The target was PrcB C-terminal, from Salegentibacter.

Target sequence: MKTITENISRGLLIVLSLLFFSSCSEDDLNAEEIYFESIARHYLTTGEGFAELQLVIRDRESWEELLAQLNSVNDQTKYFSRTEFNFSEEILLVVIDKFRPNGGHSIAVSTLLEKDGEIIALITKPQQGNPTTMVMQPYHIITIEKTNKNIGFIKEYK

Starting binder sequence: QSILTTQEIKVKTFKGKIKKYEVTNDFLLDEDITLESFEKKRKRGLKIFEEIIEEMDKKEAEKQ

Co-folded model of the target and the binder:
Amino acid sequence: MKTITENISRGLLIVLSLLFFSSCSEDDLNAEEIYFESIARHYLTTGEGFAELQLVIRDRESWEELLAQLNSVNDQTKYFSRTEFNFSEEILLVVIDKFRPNGGHSIAVSTLLEKDGEIIALITKPQQGNPTTMVMQPYHIITIEKTNKNIGFIKEYK
Amino acid sequence: QSILTTQEIKVKTFKGKIKKYEVTNDFLLDEDITLESFEKKRKRGLKIFEEIIEEMDKKEAEKQ
Repeated sequence: MKTITENISRGLLIVLSLLFFSSCSEDDLNAEEIYFESIARHYLTTGEGFAELQLVIRDRESWEELLAQLNSVNDQTKYFSRTEFNFSEEILLVVIDKFRPNGGHSIAVSTLLEKDGEIIALITKPQQGNPTTMVMQPYHIITIEKTNKNIGFIKEYK
Repeated sequence: QSILTTQEIKVKTFKGKIKKYEVTNDFLLDEDITLESFEKKRKRGLKIFEEIIEEMDKKEAEKQ
């Protein structure tokens, strides 16, 4: 199975309308912050062919495939703090924003939380554009300690 | 090996505003996975997303 989203995440869009009016009576929300190392927060300019996506990279082959696509137009690795990873000890999380027709956009994993044995990455878009003619597709790559826990991503619609 | 699923969640905030979230899970598959056990994992993951979102909204409301 490919871990890339287009083959399995077939757009299974489940709209759950969940109306919370009361404090669900639970004061016991256990979420602990997890350390991560930021590898690169930058942007693609055009032609690399990415859709908006979130990925977990767990092996060298998957990393090399992603890296080849990232570098297909410009050398992105000059913006990375490092390019070598030991996938027996660490994994990568990758978030790529949609294509933006103007500059001044960014995307970030702002926080990783662990709750009930699952790891959850919070995605934010701290900069939301300026009136420029620059095109861009922001991304953020981070590394965390290798884990067999499920990994999730939360992104707020604007 | 894993499966990525993407889902939309709508939540009413403490201030009554409806917010929409896109949530994505990367589920590691083991050799004992069944349709039933996968659905249980998926539903558990949705509950965890909802709890985190509620906590974030609660903290934001407390700062206002």

All structures and outcomes described here were computed, and none reflects a measured affinity.

The first mutant carried N25Q in the binder's second strand, where N25 grazed target E118, I151 and G152. As a result of this replacement, predicted affinity increased. Q25 only brushed I151 and G152, the pose shifted, and binder I48 lost its packing against target I120. These contacts did not explain the gain. The mutant became the baseline.

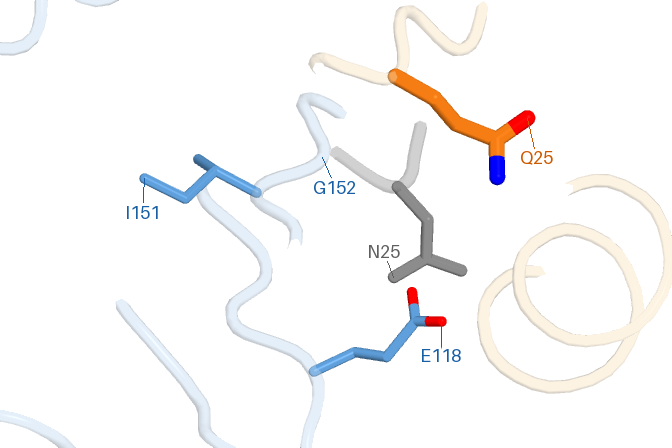
N25Q beside target E118, I151 and G152, with the old side chain gray, the new one orange and target residues blue. Each close-up shows one of several predicted models, with close polar atoms joined by dashes; only those that persist from model to model count as bonds in the text.

E8I and F27I were made together. Binder E8, in the first strand, had barely reached target Y157, while F27, in the second, lay against target N150. When both were introduced, modelled binding improved. I8 packed against Y157, I27 retained the N150 contact, and binder L28 gained a backbone hydrogen bond to N150. A nonpolar side chain may have suited the tyrosine ring better than glutamate, although neither replacement was tested alone. Both were carried forward.

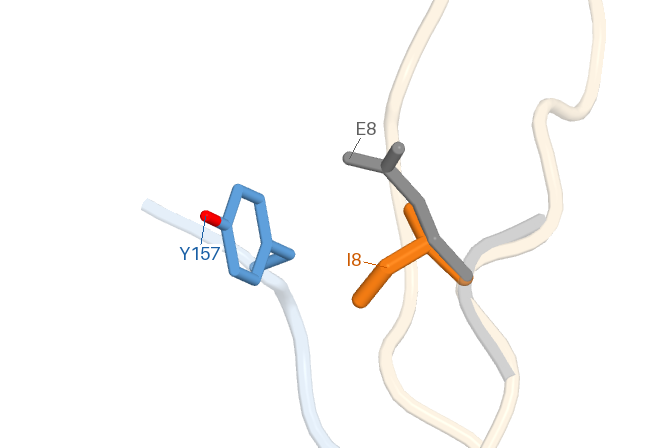
E8I with target Y157.

T24D and L28Y altered the second strand, where T24 hydrogen-bonded to target Q54 and the F153 backbone, and L28 rested on target R58 and N148. This binder was expected to bind less avidly than the baseline and was dropped. Y28 preserved the leucine's contacts, and binder S2 gained a hydrogen bond to R58. D24 kept the backbone pairing but exchanged the Q54 bond for a salt bridge with target K155. Losing threonine, which favors strands, may have cost more than the charge pair returned, but its effect was not isolated.

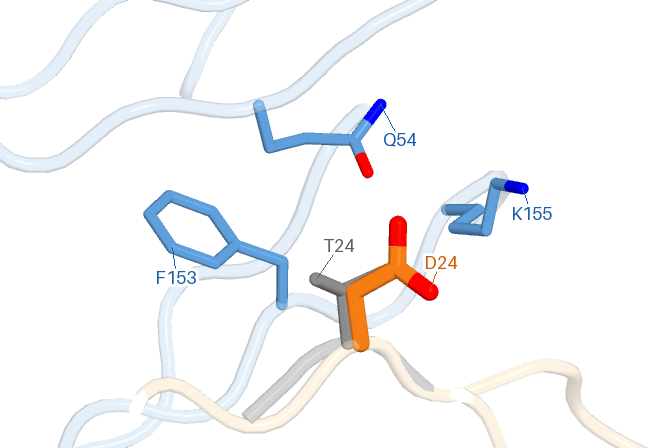
T24D with target Q54, F153 and K155.

E55M replaced a helix glutamate that touched target L29 and formed a salt bridge with K115. Predicted affinity held, and the baseline was retained. M55 kept the L29 contact without the salt bridge, while binder R44 and I48 gained packing against target D116 and I120, respectively. These changes may have offset one another.

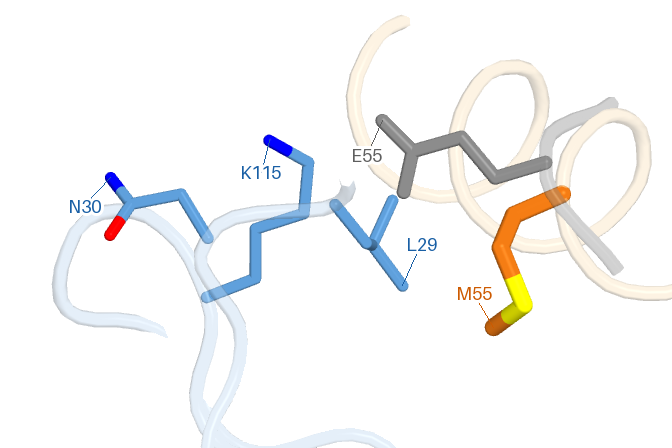
E55M with target L29, N30 and K115.

The next mutant combined L28I with F49M. Binder L28 contacted target R58, N148 and N150, and F49, in the helix, sat on target I120, G152 and I154. With the pair introduced, computed binding improved, and both entered the baseline. I28 lost the N148 contact. M49 kept the phenylalanine's partners, and binder I48 and I52 gained packing against I120 and I154, respectively. Flexible methionine may have let the helix settle onto this hydrophobic patch, though the gain could not be assigned to either replacement.

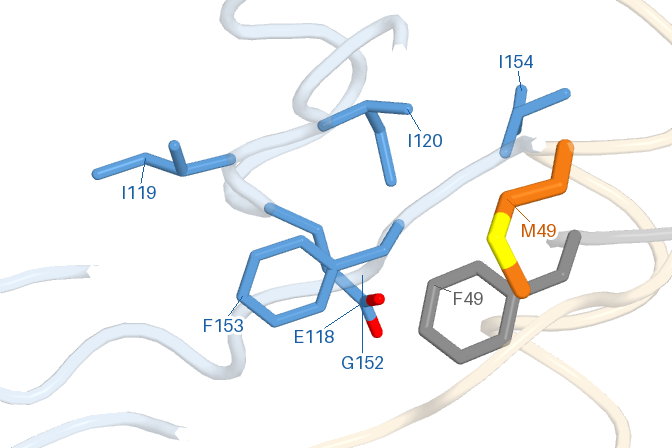
F49M with target I120, G152, I154 and neighboring residues.

L4Q and K20H affected one strand each. Binder L4 skimmed target Q54 and L55, while K20 lay against target Y157 and paired with its backbone. The mutant was predicted to bind about as avidly as the baseline and was not kept. Q4 hydrogen-bonded to the Q54 backbone without evident benefit, and H20 reproduced the lysine's contacts.

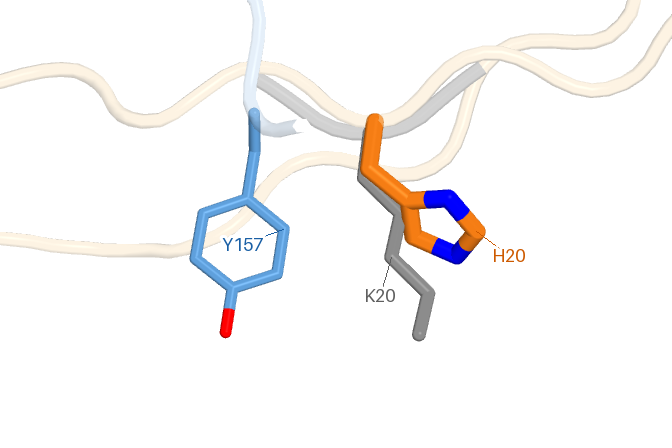
K20H with target Y157.

I9L changed a first-strand residue with no stable target contact, and the accompanying M56R changed a helix residue that rested on target L122. Predicted affinity stayed level, so the baseline stood. L9 likewise made no lasting contact. R56 still packed against L122, presumably through the aliphatic part of its side chain.

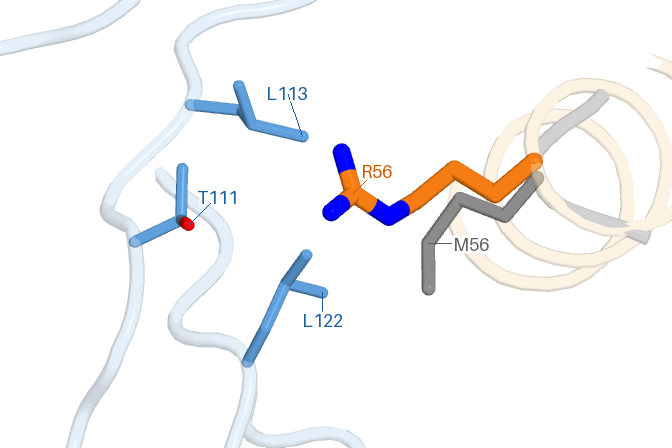
M56R with target T111, L113 and L122, the old binder being laid onto the new pose.

E55M was then tested on the current baseline, in which E55 touched target L29 but lacked the K115 salt bridge. Modelled binding was essentially unchanged, and the replacement was set aside. M55 also lay against L29, suggesting that this contact did not depend on charge.

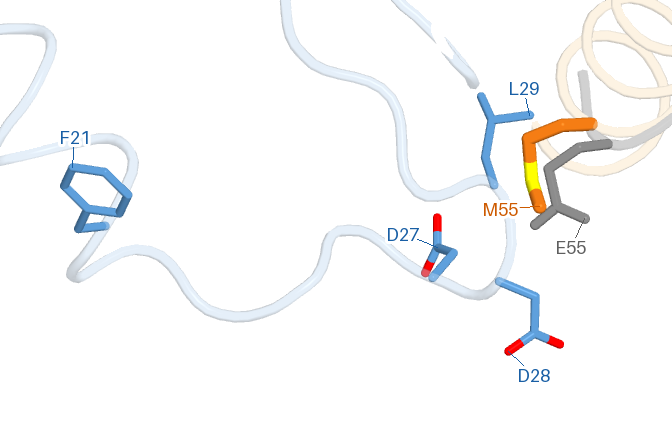
E55M with target F21, D27, D28 and L29.

K20H and M56R were paired, replacing the strand lysine on target Y157 and the helix methionine on target L122. The binder was expected to bind as avidly as the baseline, which remained in place. Both new residues kept those contacts, and binder E22 lost its packing against target K155 at no apparent cost.

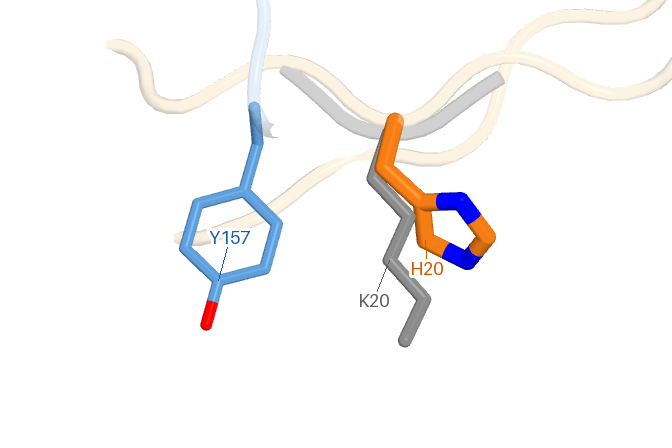
K20H with target Y157.

K47R replaced a helix lysine that had no persistent target contact. Computed affinity held, and the mutant was not adopted. R47 preserved the positive charge and also stayed clear of the target, which probably accounted for the lack of effect.

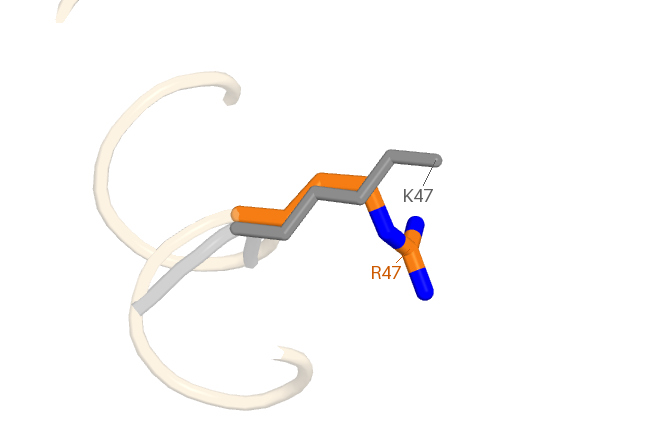
K47R, with no target residue close enough to be drawn.

L4Q was next combined with E55M, at the binder positions that grazed target Q54 and L55 and packed against target L29, respectively. Their introduction left predicted binding much the same, and neither was retained. Q4 again bonded to the Q54 backbone, whereas M55 left L29 and only brushed target A31. Both sites appeared peripheral to binding.

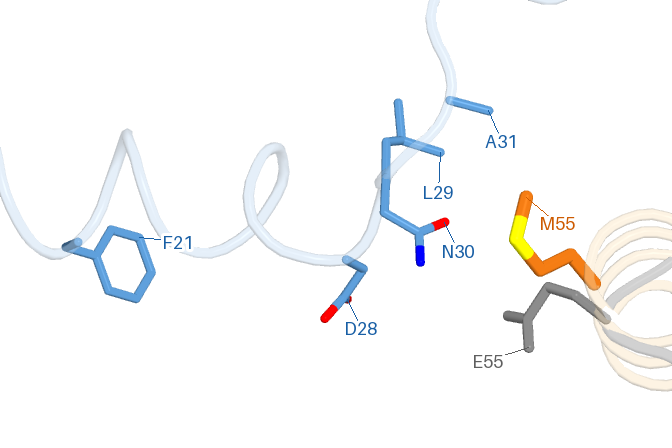
E55M with target F21, D28, L29, N30 and A31.

R44T and I52M both lay in the helix. R44 formed a salt bridge with target E118 and a hydrogen bond to the D116 backbone, and I52 packed against target L113, K115, I120 and I154. The mutant was predicted to bind about as avidly as the baseline and was not taken further. T44 scarcely reached E118, and M52 lost I154. Binder I48 also lost target I120, and binder E51 lost its packing and salt bridge with K115. The contacts did not explain why these losses were tolerated.

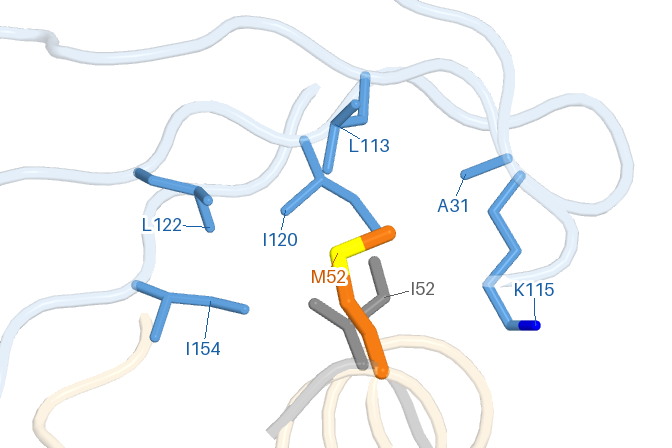
I52M with target L113, K115, I120, I154 and neighboring residues.

F14L replaced a binder loop residue without a steady target contact. Predicted affinity held, leaving the baseline in place. L14 made no stable contact either, so ring size here probably mattered little to the interface.

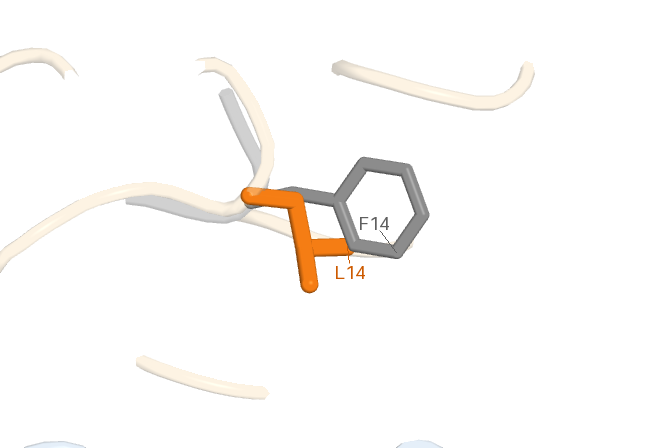
F14L, with the old binder laid onto the new pose and no target residue close enough to be drawn.

I53L altered a helix residue that rested on target I154. Modelled binding was essentially unaffected, and isoleucine was kept. L53 maintained the contact, although neighboring binder I52 lost its own with I154. Either aliphatic isomer seemed adequate for this surface.

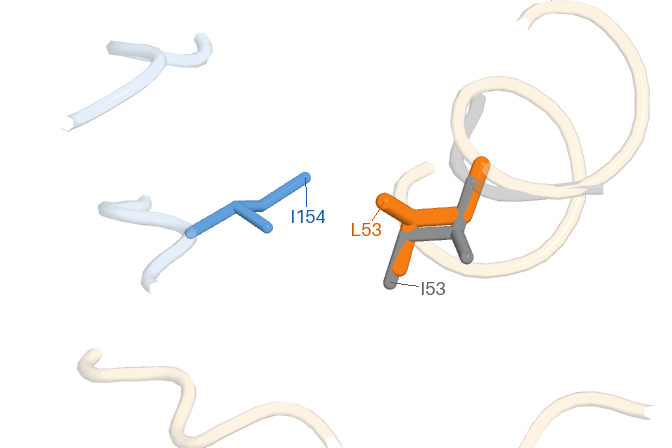
I53L with target I154.

K20H was tested alone, at the strand position that packed and paired with target Y157. This binder was expected to match the baseline in binding strength and was not carried forward. H20 kept both interactions, consistent with a backbone pairing that did not require the lysine side chain.

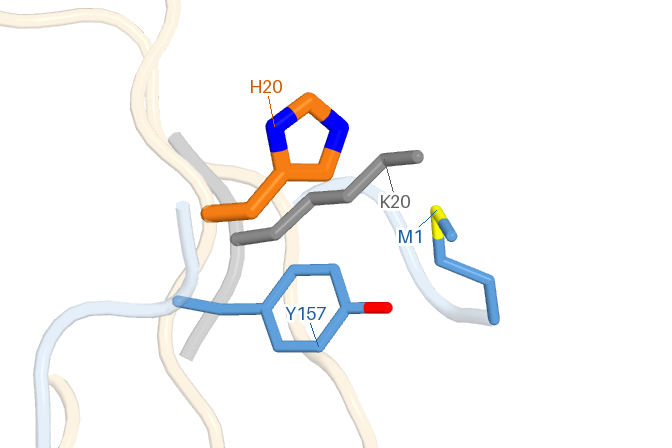
K20H with target M1 and Y157.

G45P replaced a helix glycine that lightly touched target E118. As a result, predicted affinity decreased, and the mutant was discarded. P45 packed against E118, but binder I27, I48 and M49 lost contacts with target N150, I120 and G152, respectively. Proline restricts the backbone and lacks an amide hydrogen, so it may have distorted the helix or displaced it from the target.

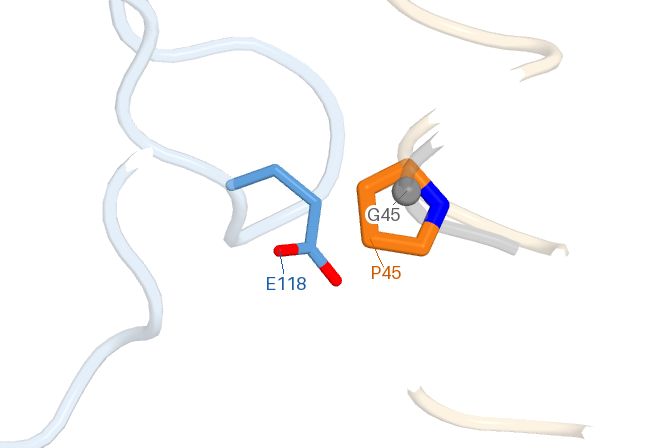
G45P with target E118.

I28Y was accompanied by E62K. Binder I28 lay against target R58 and made a backbone hydrogen bond to N150, while E62, near the helix end, had no stable contact. Computed binding changed little, and the baseline stood. Y28 kept the hydrogen bond but packed against target N148 instead of R58, and K62 remained unengaged. This tolerance of tyrosine pointed tentatively to T24D as the cause of the earlier T24D/L28Y decline.

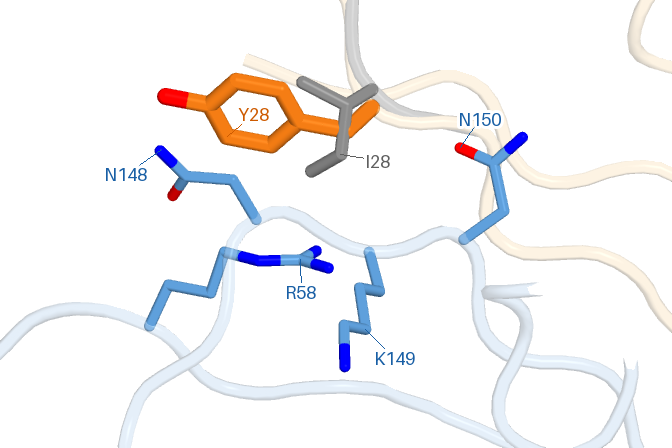
I28Y with target R58, N148, K149 and N150.

I28P replaced the same strand isoleucine, with its contacts to target R58 and N150. The binder was predicted to bind as avidly as the baseline and was not adopted. P28 lost the R58 contact and the hydrogen bond but packed along target N148, K149 and N150, which may have compensated.

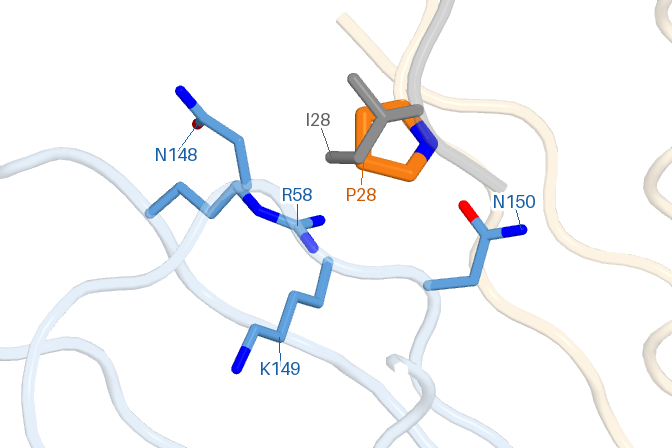
I28P with target R58, N148, K149 and N150.

The best design carried E8I, N25Q, F27I, L28I and F49M. It had a confidently modelled interface and was predicted to bind far better than the starting binder.

Final binder sequence: QSILTTQIIKVKTFKGKIKKYEVTQDIILDEDITLESFEKKRKRGLKIMEEIIEEMDKKEAEKQ

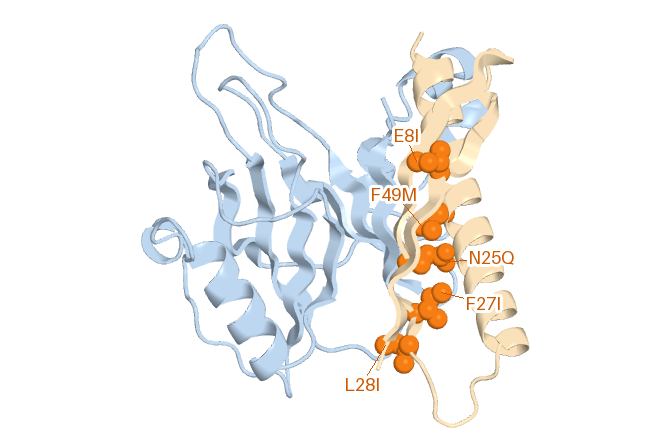
The final complex, with the target pale blue, the binder pale orange and side chains that differ from the start shown as orange spheres.

Overall, the predictions favored a binder strand paired through the backbones of K20, E22, T24 and D26 with target Y157, K155, F153 and I151, respectively. Binder T24 also hydrogen-bonded to target Q54, and the acidic E22 and D26, which were never varied, formed salt bridges with target K155 and R58. Nonpolar binder residues Y21, V23, I48, M49, I52 and I53 covered the target surface around I120 and I154. Glutamine was preferred to asparagine at binder position 25, while I8 with I27, and I28 with M49, were favored as pairs. Binder positions 20, 28, 55 and 56 accepted varied side chains, and added polar contacts did not reliably help. The predictions argued against proline at binder position 45 and, less certainly, against aspartate in place of T24.